# Minibinder design against NirD

The target is the nitrite reductase small subunit NirD from Gammaproteobacteria.

Target sequence: MITTAQVAFAGSHSQIPEDPIWVSVCHVDRLVDSVGACALIDGQQVAIFKIVSLSDKRNYQLYALSNYEPHGKAHVLSRGIVGDHKGEPIVASPLYKKQYSLITGQCIDDEQFQIPVYSVKVYNDLVFIGPLKAID

Starting binder sequence: MTLEKDKTYPLIAEDEDGNEFPAEIKLFEDDDGELMVLLILDRGDEITRPMAPAENAEALQRKGIKLTPVN

In silico complex, binder last:
Amino acid sequence: MITTAQVAFAGSHSQIPEDPIWVSVCHVDRLVDSVGACALIDGQQVAIFKIVSLSDKRNYQLYALSNYEPHGKAHVLSRGIVGDHKGEPIVASPLYKKQYSLITGQCIDDEQFQIPVYSVKVYNDLVFIGPLKAID
Amino acid sequence: MTLEKDKTYPLIAEDEDGNEFPAEIKLFEDDDGELMVLLILDRGDEITRPMAPAENAEALQRKGIKLTPVN
Repeated sequence: MITTAQVAFAGSHSQIPEDPIWVSVCHVDRLVDSVGACALIDGQQVAIFKIVSLSDKRNYQLYALSNYEPHGKAHVLSRGIVGDHKGEPIVASPLYKKQYSLITGQCIDDEQFQIPVYSVKVYNDLVFIGPLKAID
Repeated sequence: MTLEKDKTYPLIAEDEDGNEFPAEIKLFEDDDGELMVLLILDRGDEITRPMAPAENAEALQRKGIKLTPVN
């Protein structure tokens, strides 16, 4: 079965909502295991982390969050040190060592702080950053 | 226009000043099984690659950029 989709380039326009747009930022091989990178997307600094599986180096997970660290009030998260907290990947801020989940952005050490987390995909070895993930 | 999965289609993009530049569009399935539409805009000095879920492909219609199929 051939999978198809219809795309219209002109015609009726409606209100333009917040779009589910994804943008490419780099080739996945440019990311270094457990070392943060920073991309600028529509004026926002986004910290990006690649975590390579210990059991199979062909497997990795990607995480993207705002580079703004809210406790230290600076755009430094990409310089943080990656770690593990009870099986959950975290990054520790270089300023005051607050730890944030790479999955949820929630500060482990203080419930009042949370860093916005972005959706991430890979296509043709390019890393795409998409919309902010919903907060539960 | 109808896009077949994994095929690239040429477009002509036109900015608000009337300048034309090449573009391409492609439908693909991501690793999670979601159908995505990728737009490649080649302005010469930069290439941008916005993409969106196929069900929301209208979001790729950028203000100030008119897209026209080549074929």

All structures and binding effects here are computational predictions, and none comes from an experimental measurement.

## The strands beside target Trp22 and Ala5

The first candidate combines the binder mutations Pro50Met and Met51Ile. Pro50 only grazes target Ile21 and Trp22, while Met51 forms a backbone hydrogen bond with target Trp22 and packs against target Trp22 and Phe128. The predicted effect is strongly positive, and this becomes the parent sequence. Met50 rests on target Ile21, Ile51 keeps its predecessor's contacts, and binder Arg49 gains backbone hydrogen bonds with target Ser24. Proline fits poorly in a β-strand and isoleucine fits well, so the pair probably improves strand pairing, though neither mutation is tested alone.

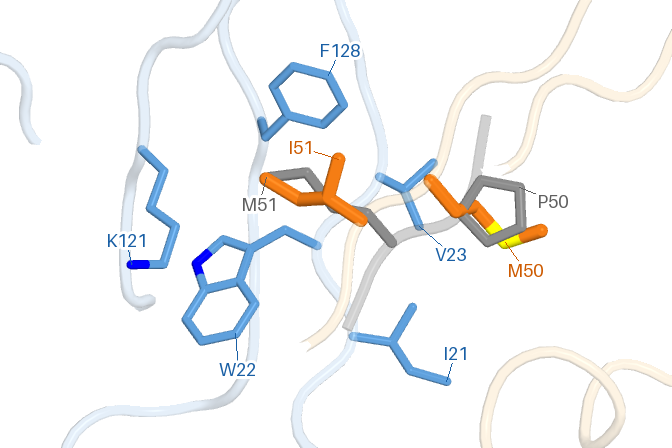
Binder mutations Pro50Met and Met51Ile near target Ile21, Trp22 and Phe128, with old side chains in gray, new ones in orange and target residues in blue. These views use one predicted model apiece and draw its polar contacts as dashes; the discussion ignores those that don't recur across predictions.

Leu3Gln alters the binder's first strand, where Leu3 pairs its backbone with target Ala5 and packs against target Val7. This candidate is predicted to bind more weakly and is dropped. Gln3 has no stable target contact, the binder shifts, and its Met1 and Thr2 lose their hydrogen bonds to the target. Hydrophobic packing at position 3 probably helps hold the strand in place.

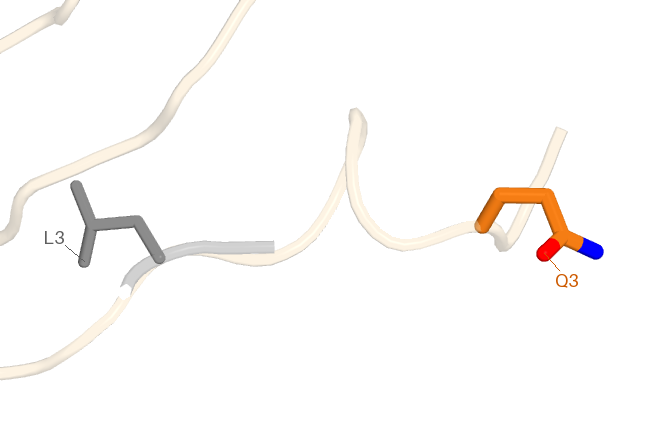
Leu3Gln, with the parent laid onto the new pose and no target residue near enough to draw.

Met50Phe comes with Leu60Val. In the parent sequence, Met50 lies against target Ile21, which the loop residue Leu60 just brushes. Predicted affinity is much lower, so neither is kept. Phe50 reaches target Val23 as well as Ile21, and Val60 stays marginal, but binder Asn56 and Ala59 lose their packing on target Pro20 and Ile21. Either the rigid ring or the shorter, branched valine could be disturbing the loop.

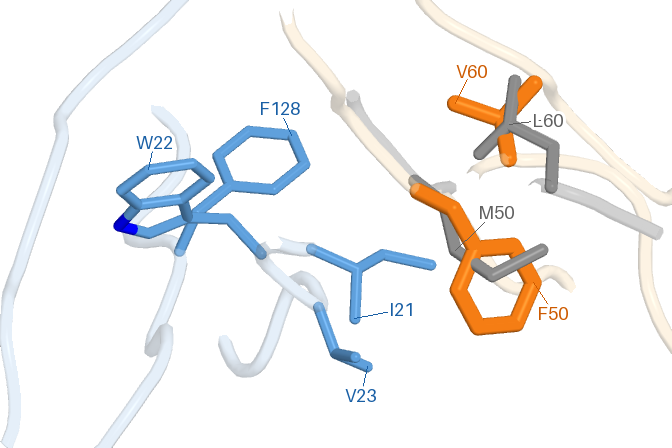
Met50Phe and Leu60Val beside target Ile21, Trp22, Val23 and Phe128.

## Around target Thr3, Ala5 and Leu126

Leu27Phe enlarges a binder side chain that sits on target Thr4 and Ala5. Predicted affinity is essentially unchanged, and the parent sequence stays. Phe27 also reaches target Thr3, while binder Leu35 moves from that residue to target Ile2. The ring seems to redistribute packing without improving it.

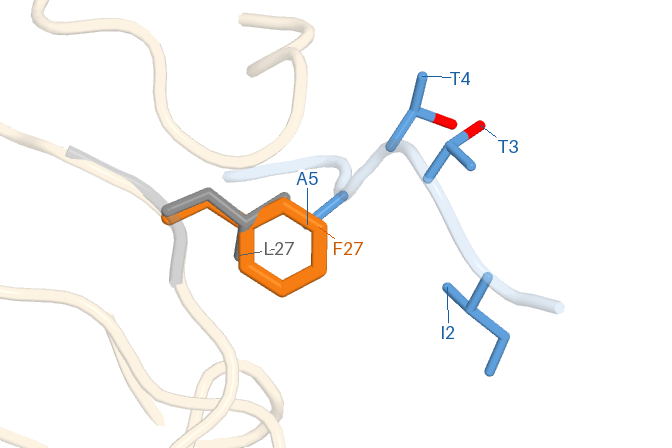
Leu27Phe against target Ile2, Thr3, Thr4 and Ala5.

Ala54Met lengthens a binder loop residue that has only a glancing contact with target Ala5. The predicted effect is neutral, and the mutation is left out. Met54 does pack against target Ala5, but an extra contact need not pay: ordering a flexible side chain may cost as much as the contact returns.

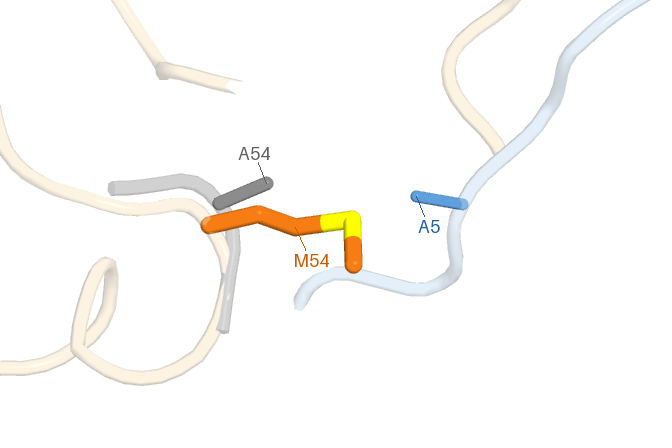
Ala54Met next to target Ala5.

The next candidate carries Leu35Trp and Arg49Glu. Leu35 touches target Thr3, and Arg49 hydrogen-bonds through its backbone to target Ser24 while lying on target Leu126 and Phe128. The pair is expected neither to help nor to hurt, and is not adopted. Trp35 only skims target Ile2 and Thr3, whereas Glu49 retains the arginine's contacts despite the reversed charge. Position 49 therefore seems to work through its backbone and the nonpolar part of its side chain.

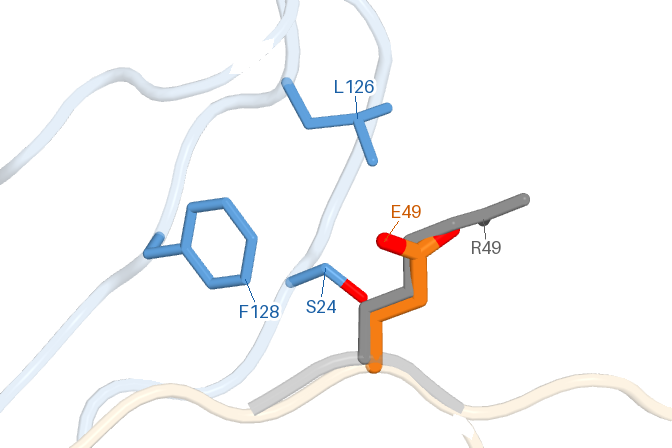
Arg49Glu beside target Ser24, Leu126 and Phe128.

Leu3Ile and Glu4Ile return to the binder's first strand, where Leu3 engages target Ala5 and Val7, and Glu4 rests on target Ile2. The candidate is predicted to bind about as tightly as the parent sequence, which stands. Ile3 preserves both the backbone bond and the packing, as suits a hydrophobic residue of leucine's size. Ile4 makes only faint contacts, suggesting that this side chain contributes little.

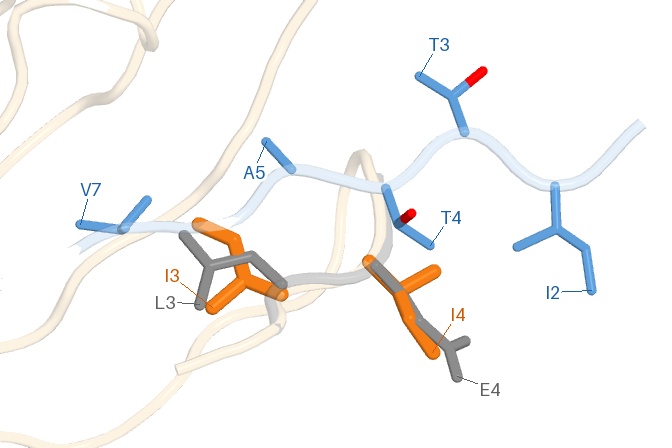
Leu3Ile and Glu4Ile along target Ile2, Thr3, Thr4, Ala5 and Val7.

Leu3Ile appears again, now with Lys63Arg. Leu3 has the same contacts with target Ala5 and Val7, and Lys63 forms a salt bridge with target Asp42. There is no clear change in predicted affinity, and neither mutation is retained. Ile3 again stands in for leucine, while Arg63 keeps the salt bridge and adds contact with target Ile21. Both substitutions conserve the original chemistry, which probably explains the tie.

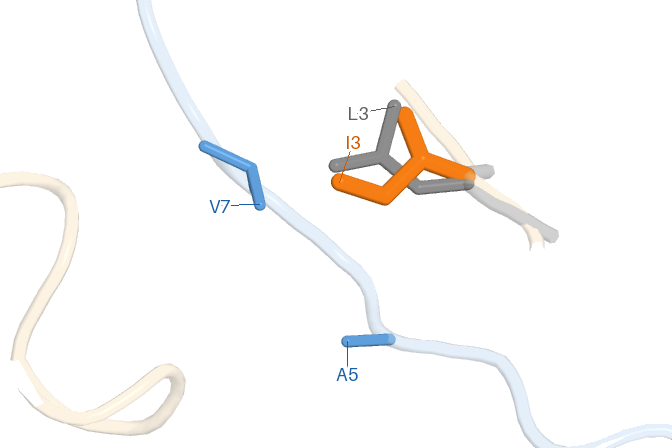
Leu3Ile beside target Ala5 and Val7.

Asp30Leu is paired with Arg49Tyr. Asp30 now hardly reaches target Lys121, while Arg49 contacts target Ser24, Leu126 and Phe128. The candidate is predicted to bind more tightly and becomes the parent sequence. Leu30 packs against target Lys121, and binder Glu34 regains a salt bridge with that lysine that was lost in the first candidate. Tyr49 keeps the arginine's contacts and adds packing on target Ser24. Leucine may suit the lysine's hydrocarbon stem, and a ring the hydrophobic patch, but their shares cannot be separated.

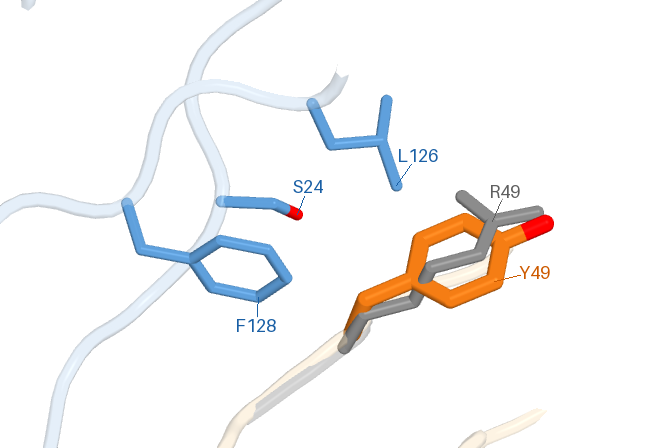
Arg49Tyr against target Ser24, Leu126 and Phe128.

## Contacts with target Val7, Phe9, Pro20 and Lys121

Leu3Val and Glu4Ala shorten the binder residues that pack against target Val7 and Ile2, respectively. This is expected to hurt binding, so the parent sequence remains. Val3 keeps the backbone bond to target Ala5 but no longer packs on target Val7, and Ala4 makes only slight contact. Because Ile4 gave up similar packing without evident cost, the short valine is the likelier cause.

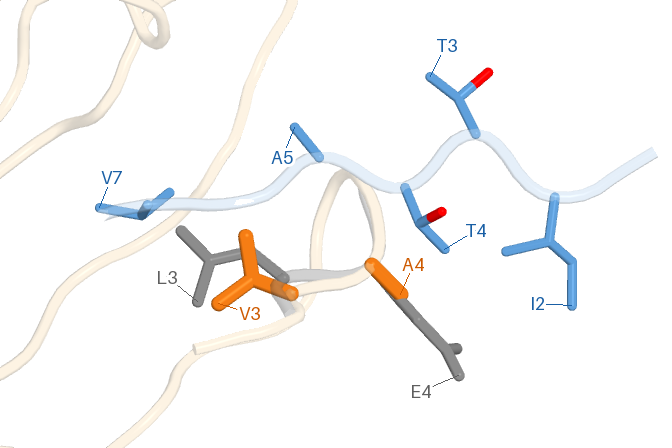
Leu3Val and Glu4Ala along target Ile2, Thr3, Thr4, Ala5 and Val7.

Another candidate joins Met36Gln with Leu60Tyr. Met36 lies against target Lys121, and Leu60 is at the fringe of target Ile21. The predicted effect is strongly negative, and both are discarded. No reliable binding arrangement emerges, so new contacts cannot be read. A polar amide at 36 or a bulky ring at 60 could be responsible.

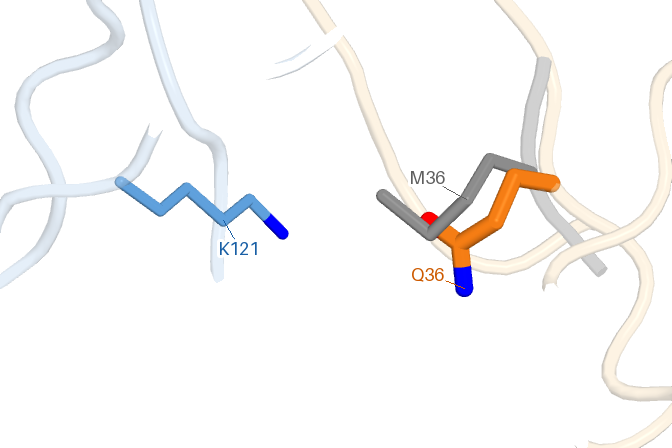
Met36Gln near target Lys121.

Met1Ser and Ala59Gly affect separate parts of the binder. Met1 bonds through its backbone to target Val7, and Ala59 touches target Ile21. Predicted affinity falls sharply, and the parent sequence is kept. Here too the binder's placement is too uncertain to interpret. Serine could make the same backbone bond, but both mutations remove nonpolar surface, and glycine may loosen the loop.

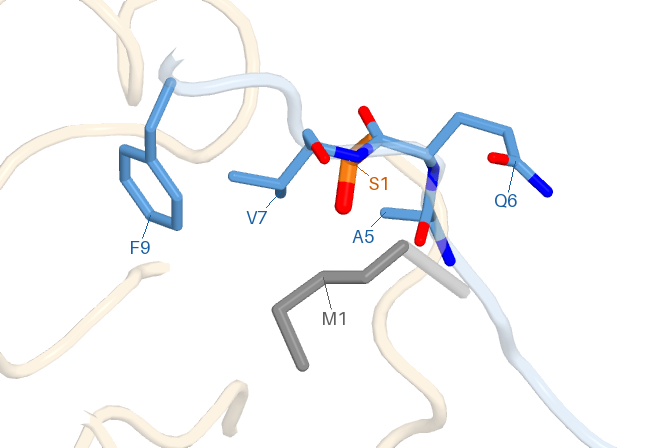
Met1Ser, with the variant laid onto the parent's pose beside target Ala5, Gln6, Val7 and Phe9.

Leu35Ser and Leu67Lys replace binder leucines that pack against target Thr3 and Phe9, respectively. This candidate is predicted to bind far more weakly and is set aside. Neither new residue holds a steady target contact, the binder moves, and its first strand loses hydrogen bonds to target Ala5, Gln6 and Val7. The leucines probably brace the two ends of that pairing. Since Trp35 was tolerated with little target contact, losing the packing on target Phe9 may matter more.

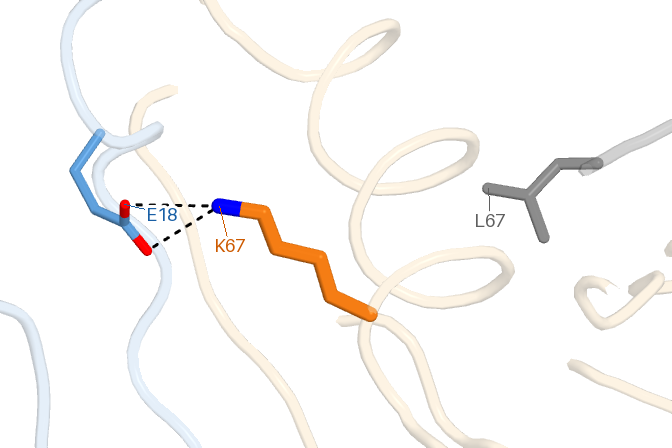
Leu67Lys, with the parent laid onto the new pose and target Glu18 drawn.

Asn56Ile changes a binder loop residue that rests on target Pro20. On its own, it is expected to hurt a great deal, and it is not carried forward. The pose changes: Ile56 meets target Val7 instead, binder Tyr49 loses its hydrogen bonds with target Ser24, and binder Met36 leaves target Lys121. Asparagine can adopt backbone angles that isoleucine disfavors, so it may be maintaining the loop's shape.

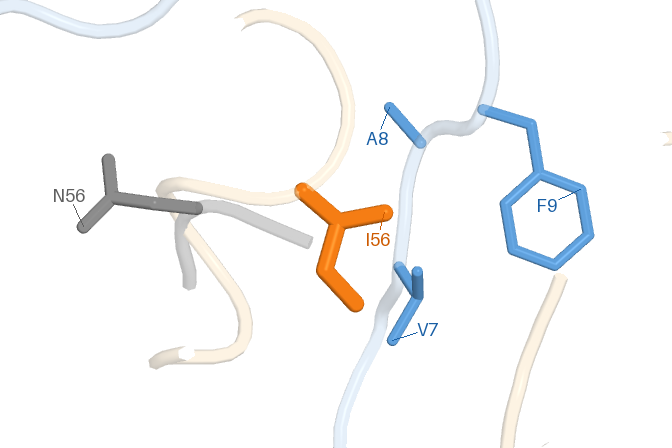
Asn56Ile, with the parent laid onto the new pose near target Val7, Ala8 and Phe9.

## The target's N-terminal segment and the binder's long loop

Lys5Leu sits just past the binder's first strand, where Lys5 forms a backbone hydrogen bond with target Thr3 and packs against it. Predicted affinity is higher, making this the new parent sequence. Leu5 has the same contacts, while binder Met1 gains packing on target Val7 and binder Leu60 on target Ile21. Leucine may cover the threonine's methyl group better than a flexible, charged lysine, although the local contacts do not explain the gain.

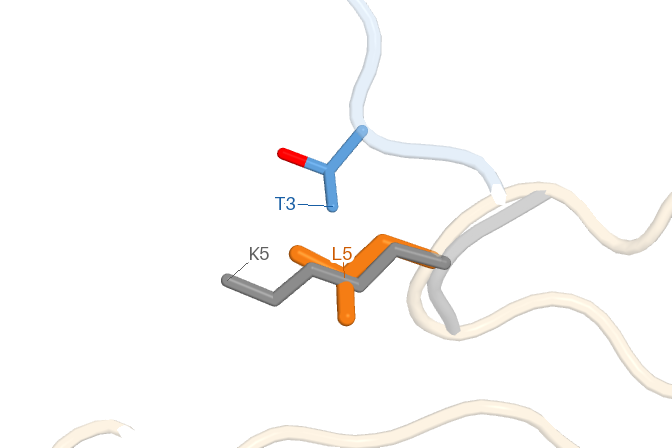
Lys5Leu next to target Thr3.

Leu27Tyr is combined with Leu60Arg. Leu27 covers target Thr4 and Ala5, and Leu60 now packs against target Ile21. The predicted effect is large and negative, leaving the parent sequence in place. Tyr27 adds contact with target Thr3 and a hydrogen bond to the backbone of target Ile2, while Arg60 leaves target Ile21 for a salt bridge with target Asp19. These polar bonds may not compensate for lost hydrophobic packing. The earlier tolerance of Phe27 points toward Arg60, though the tyrosine hydroxyl could also be costly.

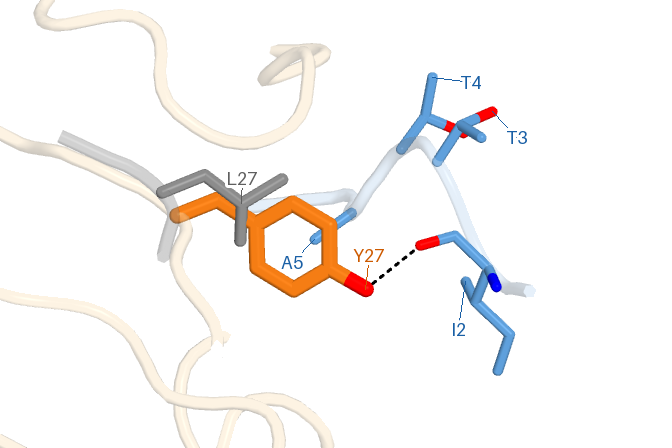
Leu27Tyr against target Ile2, Thr3, Thr4 and Ala5.

Leu3Ser and Ala57Phe both alter binder residues that touch target Val7. Leu3 also pairs with target Ala5, and Ala57 also contacts target Phe9. Much weaker binding is predicted, and the candidate is dropped. The binder is displaced, neither new residue keeps a stable target contact, and binder Met1 separates from target Val7. Serine probably fails to anchor the strand, as with Gln3, and phenylalanine may be too large for the alanine's space.

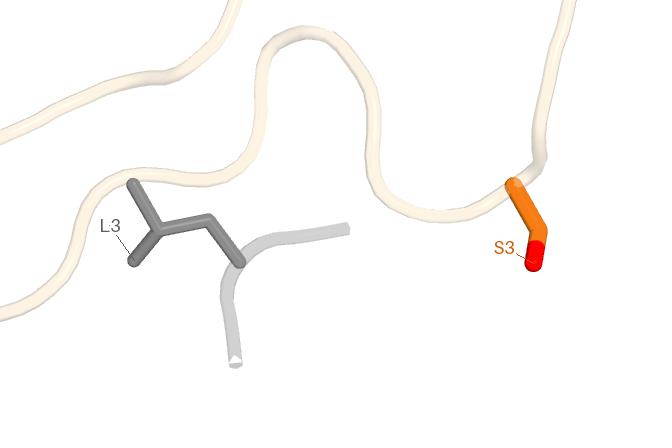
Leu3Ser, with the parent laid onto the new pose and no target residue near enough to draw.

## What the predictions favor

The best design carries Lys5Leu, Asp30Leu, Arg49Tyr, Pro50Met and Met51Ile. It has a confidently modelled interface and is predicted to bind much more tightly than the starting binder.

Final binder sequence: MTLELDKTYPLIAEDEDGNEFPAEIKLFELDDGELMVLLILDRGDEITYMIAPAENAEALQRKGIKLTPVN

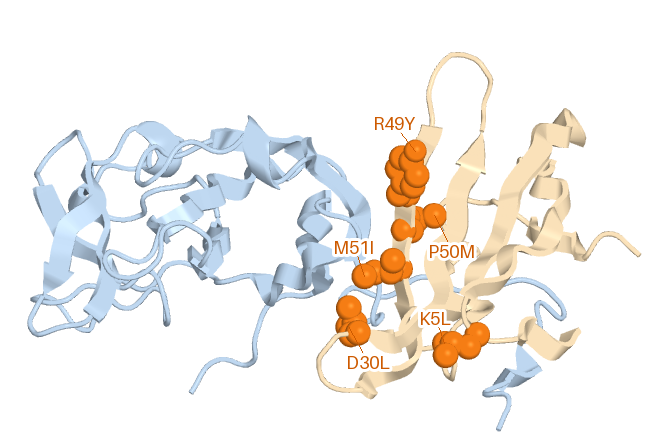
The final complex, with the target in pale blue, the binder in pale orange and side chains that differ from the start as orange spheres.

The predictions favor backbone pairing along two stretches of the target, supported by hydrophobic side chains. Binder residues 1, 3 and 5 pair with target Val7, Ala5 and Thr3. Position 3 does best with leucine or isoleucine, which reach target Val7, and position 5 prefers leucine to lysine. Binder residues 49 and 51 pair with target Ser24 and Trp22. Here the favored run is Tyr49, Met50 and Ile51, covering target Ile21, Trp22, Val23, Leu126 and Phe128.

Around these strands, the preferred design places Leu11, Ile25 and Leu67 on target Phe9, and surrounds target Lys121 with nonpolar Leu30 and Met36 plus acidic Glu34. A positive residue at binder position 63 complements target Asp42. The binder loop is best left with Asn56, small alanines at 57 and 59, and Leu60. Every candidate altering these has much lower predicted affinity, although only Asn56Ile is tested alone.

The things to avoid are short or polar residues at binder position 3, isoleucine at 56, and probably proline at 50 or polar replacements for the packing residues at 36 and 67. Extra bulk at 27 or 54 adds contacts but no predicted benefit.